Shaping a minibinder against a Bacteroidota methyltransferase domain-containing protein

The surface covered by the binder ran across helices, strands and loops of the target, a methyltransferase domain-containing protein from Bacteroidota, and mixed aromatic and aliphatic side chains with polar groups. The binder was a 65-residue minibinder with two helices. All structures and binding outcomes described here were predicted by a model, not measured.

Target sequence: MDKFKKEVKSVPDLDLSLLGDIRGKSILHLQCHFGMDTLSLSKMGANVVGVDFSEEAIQTAKSLNEELGLNAQFCCCNIYDAPAVLQGQQFDIVYTSYGVVNWLPDLTQWGHVISQMLKDCGRFVIVEFHPVLWMFNEDFSQVRYAYSRKEPYVVEEATYTDSENDNRQKTVTWNHGLAVVLNGLLCNGLQIKSFGEYDYSPFNLFGNMTVEKNGTFKIAGKNGEIPMLFSVVAVKHPQIHGSM

Starting binder: MKKEELLEFLKEIEKKNLEYYEKRLKPLAGNPLEYRFRKVFKNVFLSKMKKFMESAEEEFEEEES

Backbone model:
Amino acid sequence: MDKFKKEVKSVPDLDLSLLGDIRGKSILHLQCHFGMDTLSLSKMGANVVGVDFSEEAIQTAKSLNEELGLNAQFCCCNIYDAPAVLQGQQFDIVYTSYGVVNWLPDLTQWGHVISQMLKDCGRFVIVEFHPVLWMFNEDFSQVRYAYSRKEPYVVEEATYTDSENDNRQKTVTWNHGLAVVLNGLLCNGLQIKSFGEYDYSPFNLFGNMTVEKNGTFKIAGKNGEIPMLFSVVAVKHPQIHGSM
Amino acid sequence: MKKEELLEFLKEIEKKNLEYYEKRLKPLAGNPLEYRFRKVFKNVFLSKMKKFMESAEEEFEEEES
Repeated sequence: MDKFKKEVKSVPDLDLSLLGDIRGKSILHLQCHFGMDTLSLSKMGANVVGVDFSEEAIQTAKSLNEELGLNAQFCCCNIYDAPAVLQGQQFDIVYTSYGVVNWLPDLTQWGHVISQMLKDCGRFVIVEFHPVLWMFNEDFSQVRYAYSRKEPYVVEEATYTDSENDNRQKTVTWNHGLAVVLNGLLCNGLQIKSFGEYDYSPFNLFGNMTVEKNGTFKIAGKNGEIPMLFSVVAVKHPQIHGSM
Repeated sequence: MKKEELLEFLKEIEKKNLEYYEKRLKPLAGNPLEYRFRKVFKNVFLSKMKKFMESAEEEFEEEES
């Protein structure tokens, strides 16, 4: 069977191993951006809904879905609004990955959304950049930033100035330590089924990385010294209830 | 849909996003953390787009019916 002729591959092997067999499963993909991973999961046989705040990214994802003849669904909304926008729909799996939690101010509310969107016995899967990674300066020689803090980092960018008006664009990000991530899930009734930390990346993130035989990347000269990723698989227990 | 049309569409997406990242990767004095976030996210995008285009190219080797 020539399955690779029909498969669009953007989801890393690590993520696929944690997701398991997704054929026929309903998946909510949070912060799906252009939908490349969403569509890859759809092509593997999942029923996928992608959610992202960016209207431009969602329009691109929809266009790509049509061009590929796939049946994924995409919704433009803030993830905190997803339960209302999706009208209480629930999923076997909620998935998110790589550059997602640093944009979110409130991981307790994030965990609440995840719990609401999961079916009983459903699972949440995240693979994300490790908060230790964000502590360092560019060459990893110094600790420069907090591992975890409540206040955001705010970056303003100058634009062309045709007038006296300040047209600066703000970028707001948070560093969330692992306790914030895990407690966001735990305080919303999810059970941590597995947790992993990894000293490699599936992506060539920096210009100075070594390539491993299996196609993954490590920080040059820092092998095993700096964790790059973490993973969580969390499970929603059945709701035994309703009547008296 | 034709292979050439899909690949050209994917290249246009790549081009628009690279332009966005290139503008944002210009040095912003005083905040290496923001620079690193943008550089990292750009390279995640590039890696995924490359794999996506390679898979699409292999899958649609036939031009049209």

The binder's first helix lay against the target's Thr60, Leu64 and Glu67, while its second made most of the contacts, reaching target residues such as Met36, Trp134 and Phe203. Each trial altered the current lead, the best design so far, which at first was the starting binder. Below, changed residues always belong to the binder, and the partners they touched to the target.

Trial 1 put phenylalanine in place of Pro32, alanine in place of Tyr35, isoleucine in place of Val40 and histidine in place of Glu59. The old residues had touched, respectively, Tyr145, Glu138, a hydrophobic cluster around Trp134, and Lys43. With these changes, the binder was predicted to grip the target worse. Ile40 kept the cluster and Phe32 hydrogen-bonded to the Tyr145 backbone, but Ala35 and His59 had no steady partners. Those losses may have contributed, though neither was isolated.

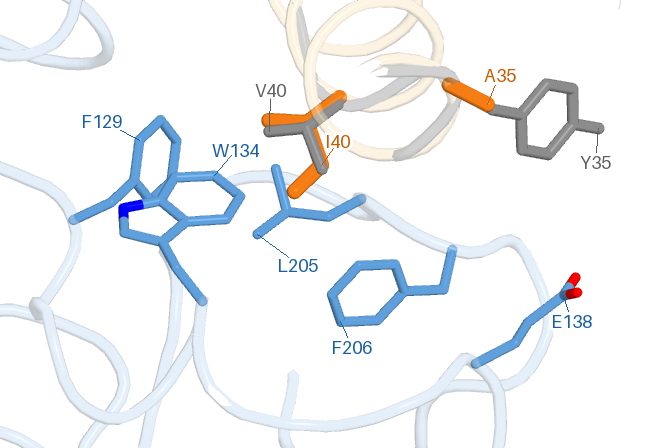
Isoleucine in place of Val40 and alanine in place of Tyr35 near the target's Trp134, Glu138 and Leu205, with old side chains gray, new ones orange and target residues blue. Each close-up shows one of several predicted models, with close polar atoms joined by dashes; a bond that most other predictions lack is treated as absent in the text.

Trial 2 put glutamine in place of Ser47, which had rested on Phe203, and phenylalanine in place of Glu59, which had formed a salt bridge with Lys43. Predicted binding stayed put. Gln47 added a hydrogen bond to the Asn204 backbone, and Phe59 lay against Lys43, suggesting that the salt bridge was dispensable or its loss was offset.

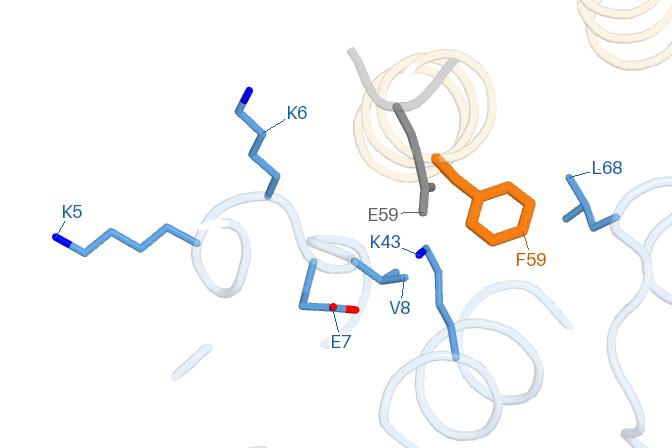
Phenylalanine in place of Glu59, with the target's Lys5, Val8 and Lys43.

Trial 3 tested aspartate in place of Glu59, the partner of Lys43. In summary, the model found a neutral change. The shorter acid still formed the salt bridge, so side-chain length apparently mattered little here.

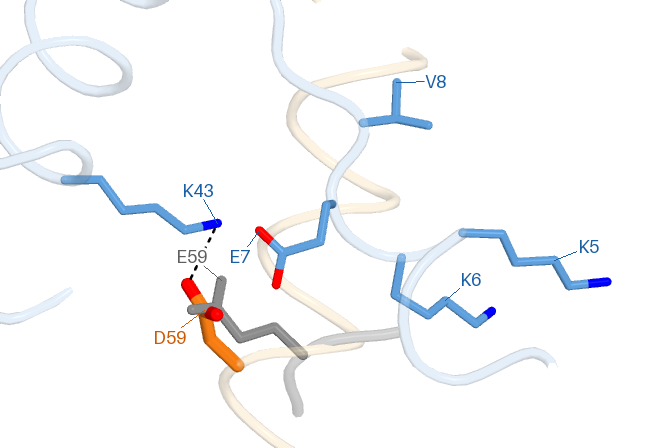
Aspartate in place of Glu59, with the target's Lys6, Glu7 and Lys43.

Trial 4 put threonine in place of Lys48, which had touched Ser10, Met36 and Phe203 and formed a salt bridge with Asp37. It seemed that this left predicted affinity where it was. Thr48 reached only Met36, while the binder's Lys39 gained a salt bridge with Glu138. Either that compensated, or the original charge pair was worth little.

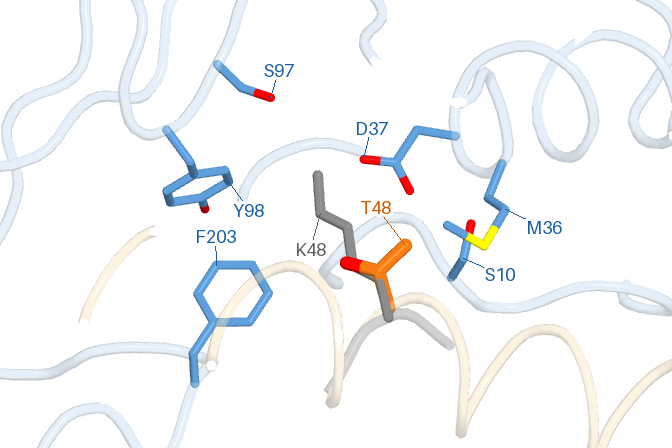
Threonine in place of Lys48, with the target's Ser10, Met36, Asp37 and Phe203.

Trial 5 introduced tyrosine in place of Leu33, phenylalanine in place of Arg36, and valine in place of both Lys39 and Phe45. Leu33 had lain against Tyr145 and Tyr153, Arg36 had hydrogen-bonded to the backbone of Leu133, Trp134, Phe136 and Asn137, Lys39 had grazed Leu205, and Phe45 had met Phe34 and Met36. The computed consequence for complex formation was a loss. Both new rings found several partners, but the arginine's hydrogen bonds vanished and Val45 scarcely reached Met36. Extra packing may have been a poor substitute for those bonds.

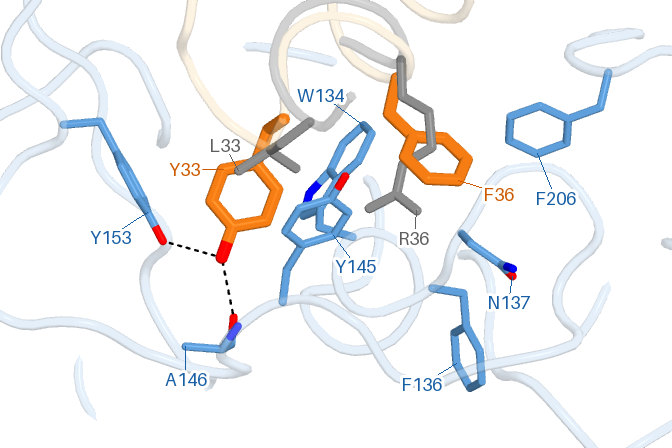
Phenylalanine in place of Arg36 and tyrosine in place of Leu33, with the target's Trp134, Phe136, Asn137 and Tyr145.

Trial 6 combined alanine in place of Val40, which had nestled among Phe129, Trp134, Leu205 and Phe206, with aspartate in place of Glu59, which had paired with Lys43. By the model's reckoning, this variant was as good a binder as the current lead. Asp59 kept the salt bridge, while Ala40 retained only Leu205, so filling that cluster was apparently not essential.

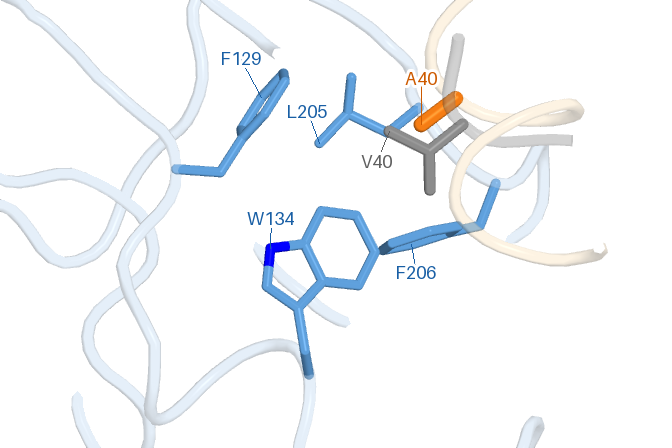
Alanine in place of Val40, with the target's Phe129, Trp134, Leu205 and Phe206.

Trial 7 put tryptophan in place of Phe9, phenylalanine in place of Arg24, aspartate in place of Phe45 and tyrosine in place of Phe52. Arg24 had hydrogen-bonded to Gln169, and the three phenylalanines had covered a surface including Phe34, Met36 and Leu64. With these changes, the binder was expected to grip worse. The model could not place it reliably, so no contacts could explain the result. A charged aspartate facing hydrophobic residues was one plausible cause.

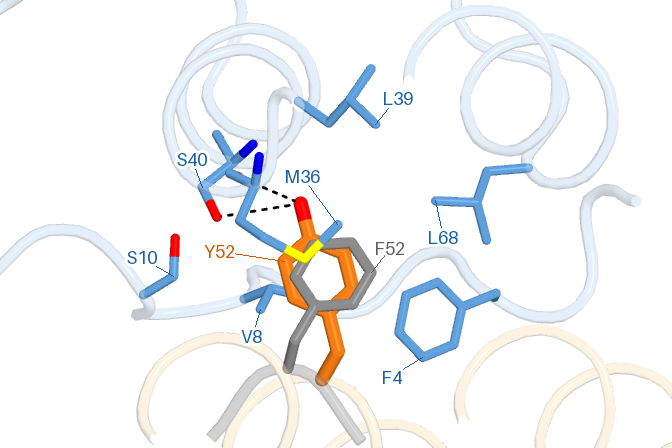
Tyrosine in place of Phe52, with the target's Val8, Met36 and Leu68.

Trial 8 put leucine in place of Phe41, which had touched Gly99 and Trp103, and valine in place of Phe52, which had touched Val8, Met36, Leu64 and Leu68. Predicted binding went up, and this variant became the current lead. Leu41 kept Trp103, Val52 only brushed Val8 and Met36, and the binder's Leu33 and Arg38 gained contacts with Trp134 and Trp103, respectively. Smaller side chains perhaps let the helix settle better, though neither change could be credited alone.

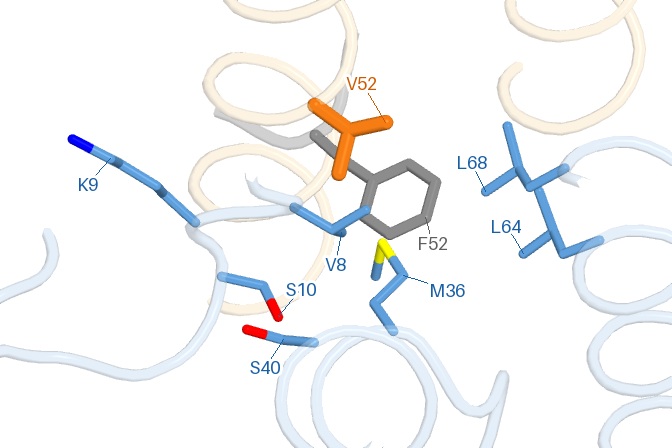
Valine in place of Phe52, with the target's Val8, Met36, Leu64 and Leu68.

Trial 9 tested lysine in place of Phe37, whose ring had sat among Gly99, Asn102, Trp103 and Trp134. The prediction amounted to an improvement, and Lys37 joined Leu41 and Val52 in the current lead. The lysine lay against Trp134 and hydrogen-bonded to Thr173 and Asn175. This site probably suited a long hydrocarbon stem ending in a hydrogen-bond donor, which could satisfy polar groups as a phenyl ring could not.

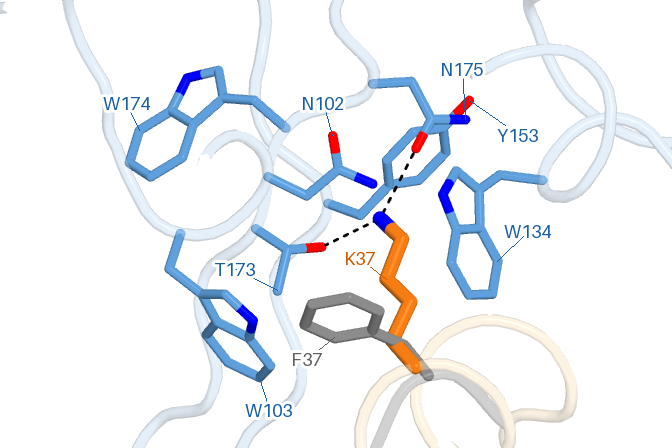
Lysine in place of Phe37, with the target's Trp134, Thr173 and Asn175.

Trial 10 put arginine in place of Glu34, which had touched Val155 and hydrogen-bonded to Thr173, and tyrosine in place of Asn43, which had bonded to the Leu205 backbone. The pair seemed to leave modelled affinity lower. Arg34 reached Trp103 and the Val172 backbone, Tyr43 merely leaned on Leu205, and the binder's Pro27 and Leu28 lost Glu157 and Val155, respectively. A disturbed fit along the target's strands may have been responsible.

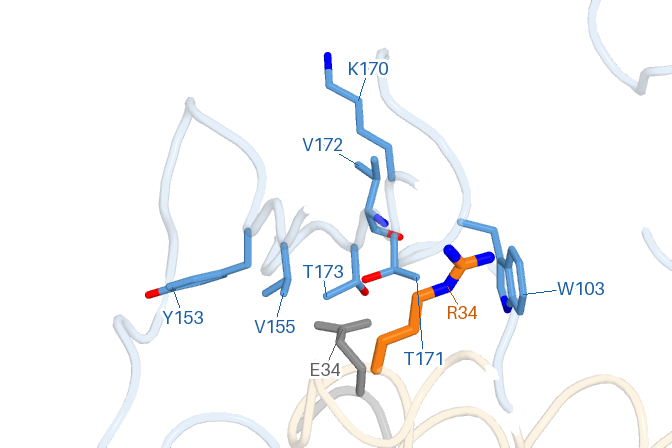
Arginine in place of Glu34, with the target's Trp103, Val155, Val172 and Thr173.

Trial 11 put threonine in place of Lys37, the donor to Thr173 and Asn175, and glutamate in place of Lys48, the partner of Asp37. The predicted consequence for complex formation was a large loss. Thr37 touched only Trp103, and Glu48 brought its negative charge close to Asp37. Since threonine had earlier been tolerated at position 48, the likely causes were charge repulsion, the missing Lys37 bonds, or both.

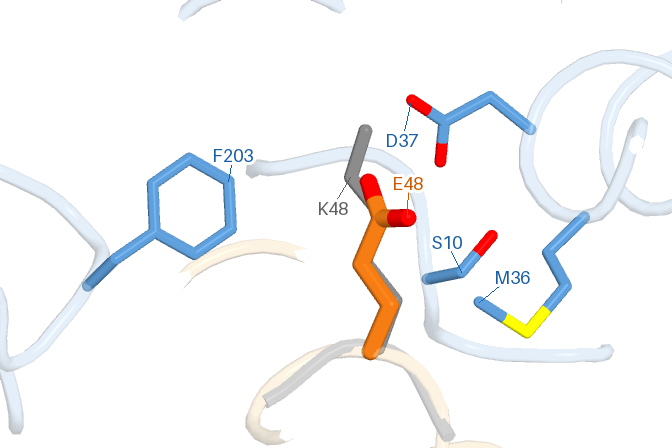
Glutamate in place of Lys48, with the target's Ser10, Met36 and Asp37.

Trial 12 introduced histidine in place of Asn17, serine in place of Leu28, phenylalanine in place of Asn31 and isoleucine in place of Met49. Asn17 had touched Phe34, Leu28 and Asn31 had shared Val155, and Met49 had met Met36. By the model's reckoning, this was a weaker binder than the current lead. His17 and Ile49 kept their partners and Phe31 gained aromatic neighbors, but Ser28 only grazed Glu157. Losing the leucine's cover of Val155 and Thr171 possibly outweighed the gains.

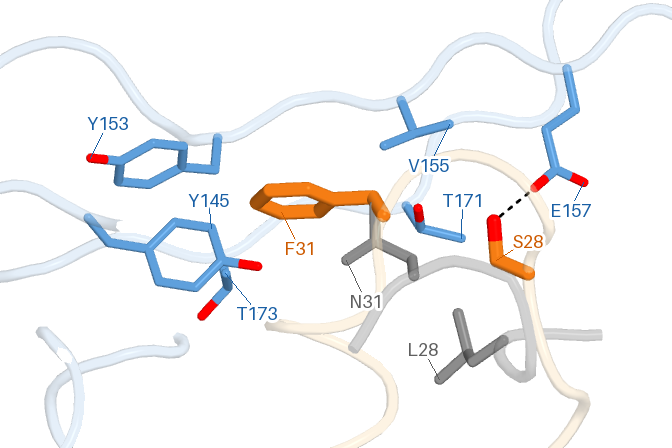
Phenylalanine in place of Asn31 and serine in place of Leu28, with the target's Tyr153, Val155, Glu157 and Thr171.

Trial 13 tested methionine in place of Leu6, a first-helix residue that had rested on Phe4. With this change, the binder was predicted to grip about the same. Met6 touched Leu68 instead, presumably an even trade of hydrophobic contacts.

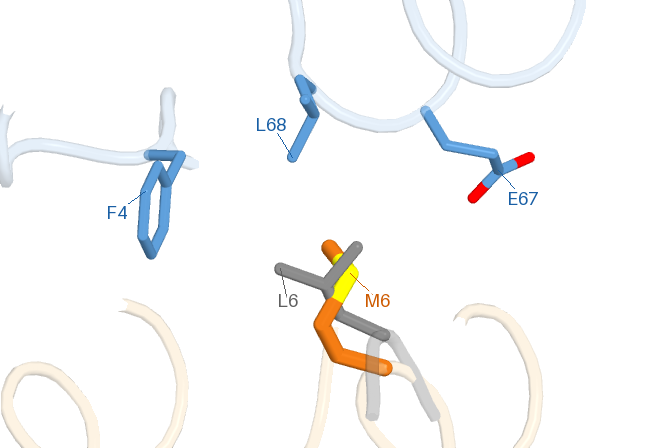
Methionine in place of Leu6, with the target's Phe4, Glu67 and Leu68.

Trial 14 put leucine in place of Tyr20, glycine in place of Pro32, glutamine in place of Leu33 and valine in place of Phe45. The first two had only skimmed the target, Leu33 had sat among Trp134, Tyr145 and Tyr153, and Phe45 had touched Phe34. Computed binding went down sharply. Leu20 and Gly32 remained marginal, Val45 kept Phe34, and Gln33 stayed by the tyrosines while bonding to the Trp134 backbone. A polar group among aromatic rings, or a flexible glycine at the start of the second helix, may have been costly.

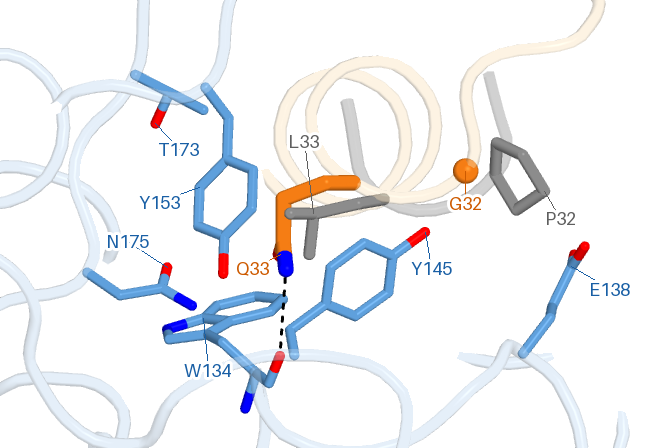
Glutamine in place of Leu33 and glycine in place of Pro32, with the target's Trp134, Tyr145 and Tyr153.

Trial 15 put glutamine in place of Met49, which had lain against Met36. In sum, the change was predicted to be neutral. Gln49 made the same contact, suggesting that a polar chain of similar length could serve.

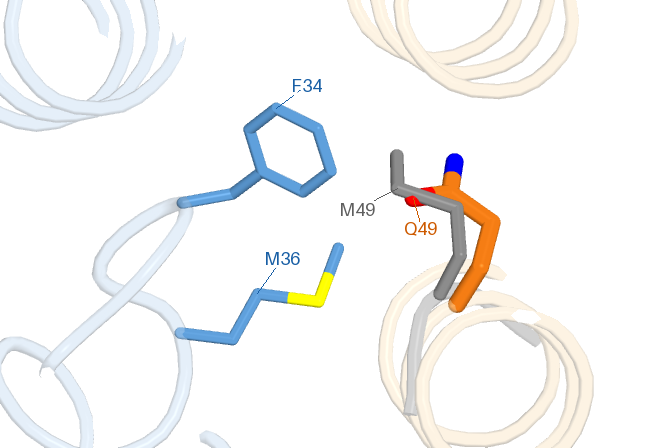
Glutamine in place of Met49, with the target's Phe34 and Met36.

Trial 16 tested glutamine in place of Arg38, which had leaned on Trp103. This appeared to leave computed affinity where it was. Gln38 hardly reached the ring, so that contact probably contributed little.

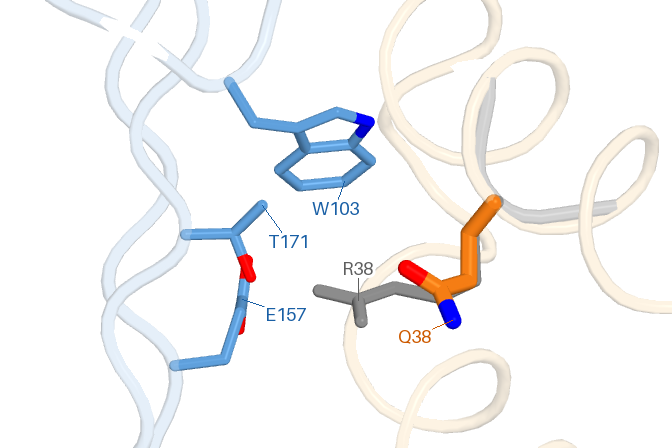
Glutamine in place of Arg38, with the target's Trp103, Glu157 and Thr171.

Trial 17 introduced threonine in place of Lys2, phenylalanine in place of Tyr21, glutamate in place of Asn43 and tyrosine in place of Phe45. Lys2 had lacked a steady partner, Tyr21 had hydrogen-bonded to His33, Asn43 had bonded to the Leu205 backbone, and Phe45 had touched Phe34. The modelled consequence for complex formation was a gain, and all four changes were kept. Thr2 remained free, Phe21 moved onto Phe34, Glu43 lay against Leu205, and Tyr45 spanned Phe34 and Met36. The binder's Lys37 also gained a bond to the Trp174 backbone. Fuller aromatic packing around Phe34 may have helped, but no change was isolated.

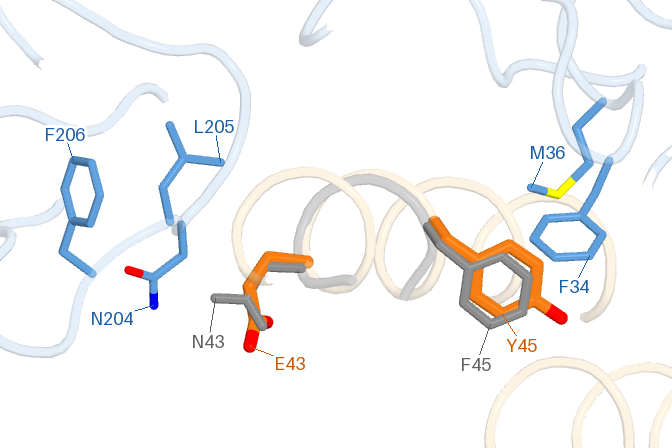
Tyrosine in place of Phe45 and glutamate in place of Asn43, with the target's Phe34, Met36 and Leu205.

That variant was the best overall. It carried Thr2, Phe21, Lys37, Leu41, Glu43, Tyr45 and Val52, and was predicted to bind far better than the starting design, with a confidently modelled interface.

Final binder: MTKEELLEFLKEIEKKNLEYFEKRLKPLAGNPLEYRKRKVLKEVYLSKMKKVMESAEEEFEEEES

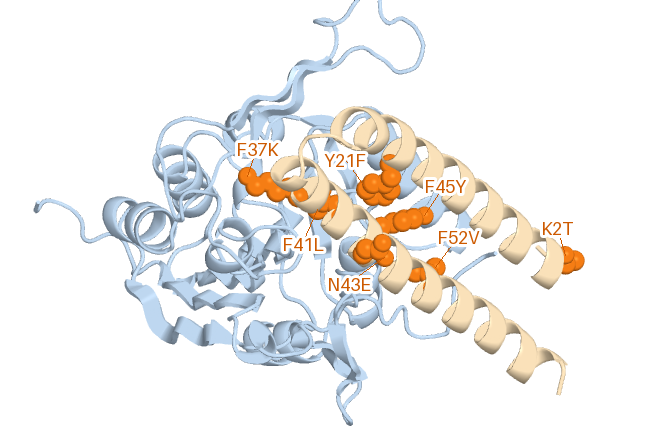
The whole final complex, with the target pale blue, the binder pale orange and side chains that differ from the start as orange spheres.

The predictions favored an interface carried mainly by the binder's second helix. The clearest preference was lysine at position 37, reaching past the target's Trp134 to Thr173 and Asn175. Grouped changes gave less direct support to smaller aliphatic residues at binder positions 41 and 52, aromatic rings at 21 and 45 against the target's Phe34, leucines at 28 and 33, and retention of Pro32, Glu34 and the backbone-binding Arg36. Binder positions 6, 38, 47, 49 and 59 tolerated some substitution, as did 40 with alanine and 48 with threonine. The predictions disfavored combinations that set an acid beside the target's Asp37, shortened the binder's Lys37 or Leu28, or removed the ring at position 45. Overall, they favored chemistry matched to each site over added bulk.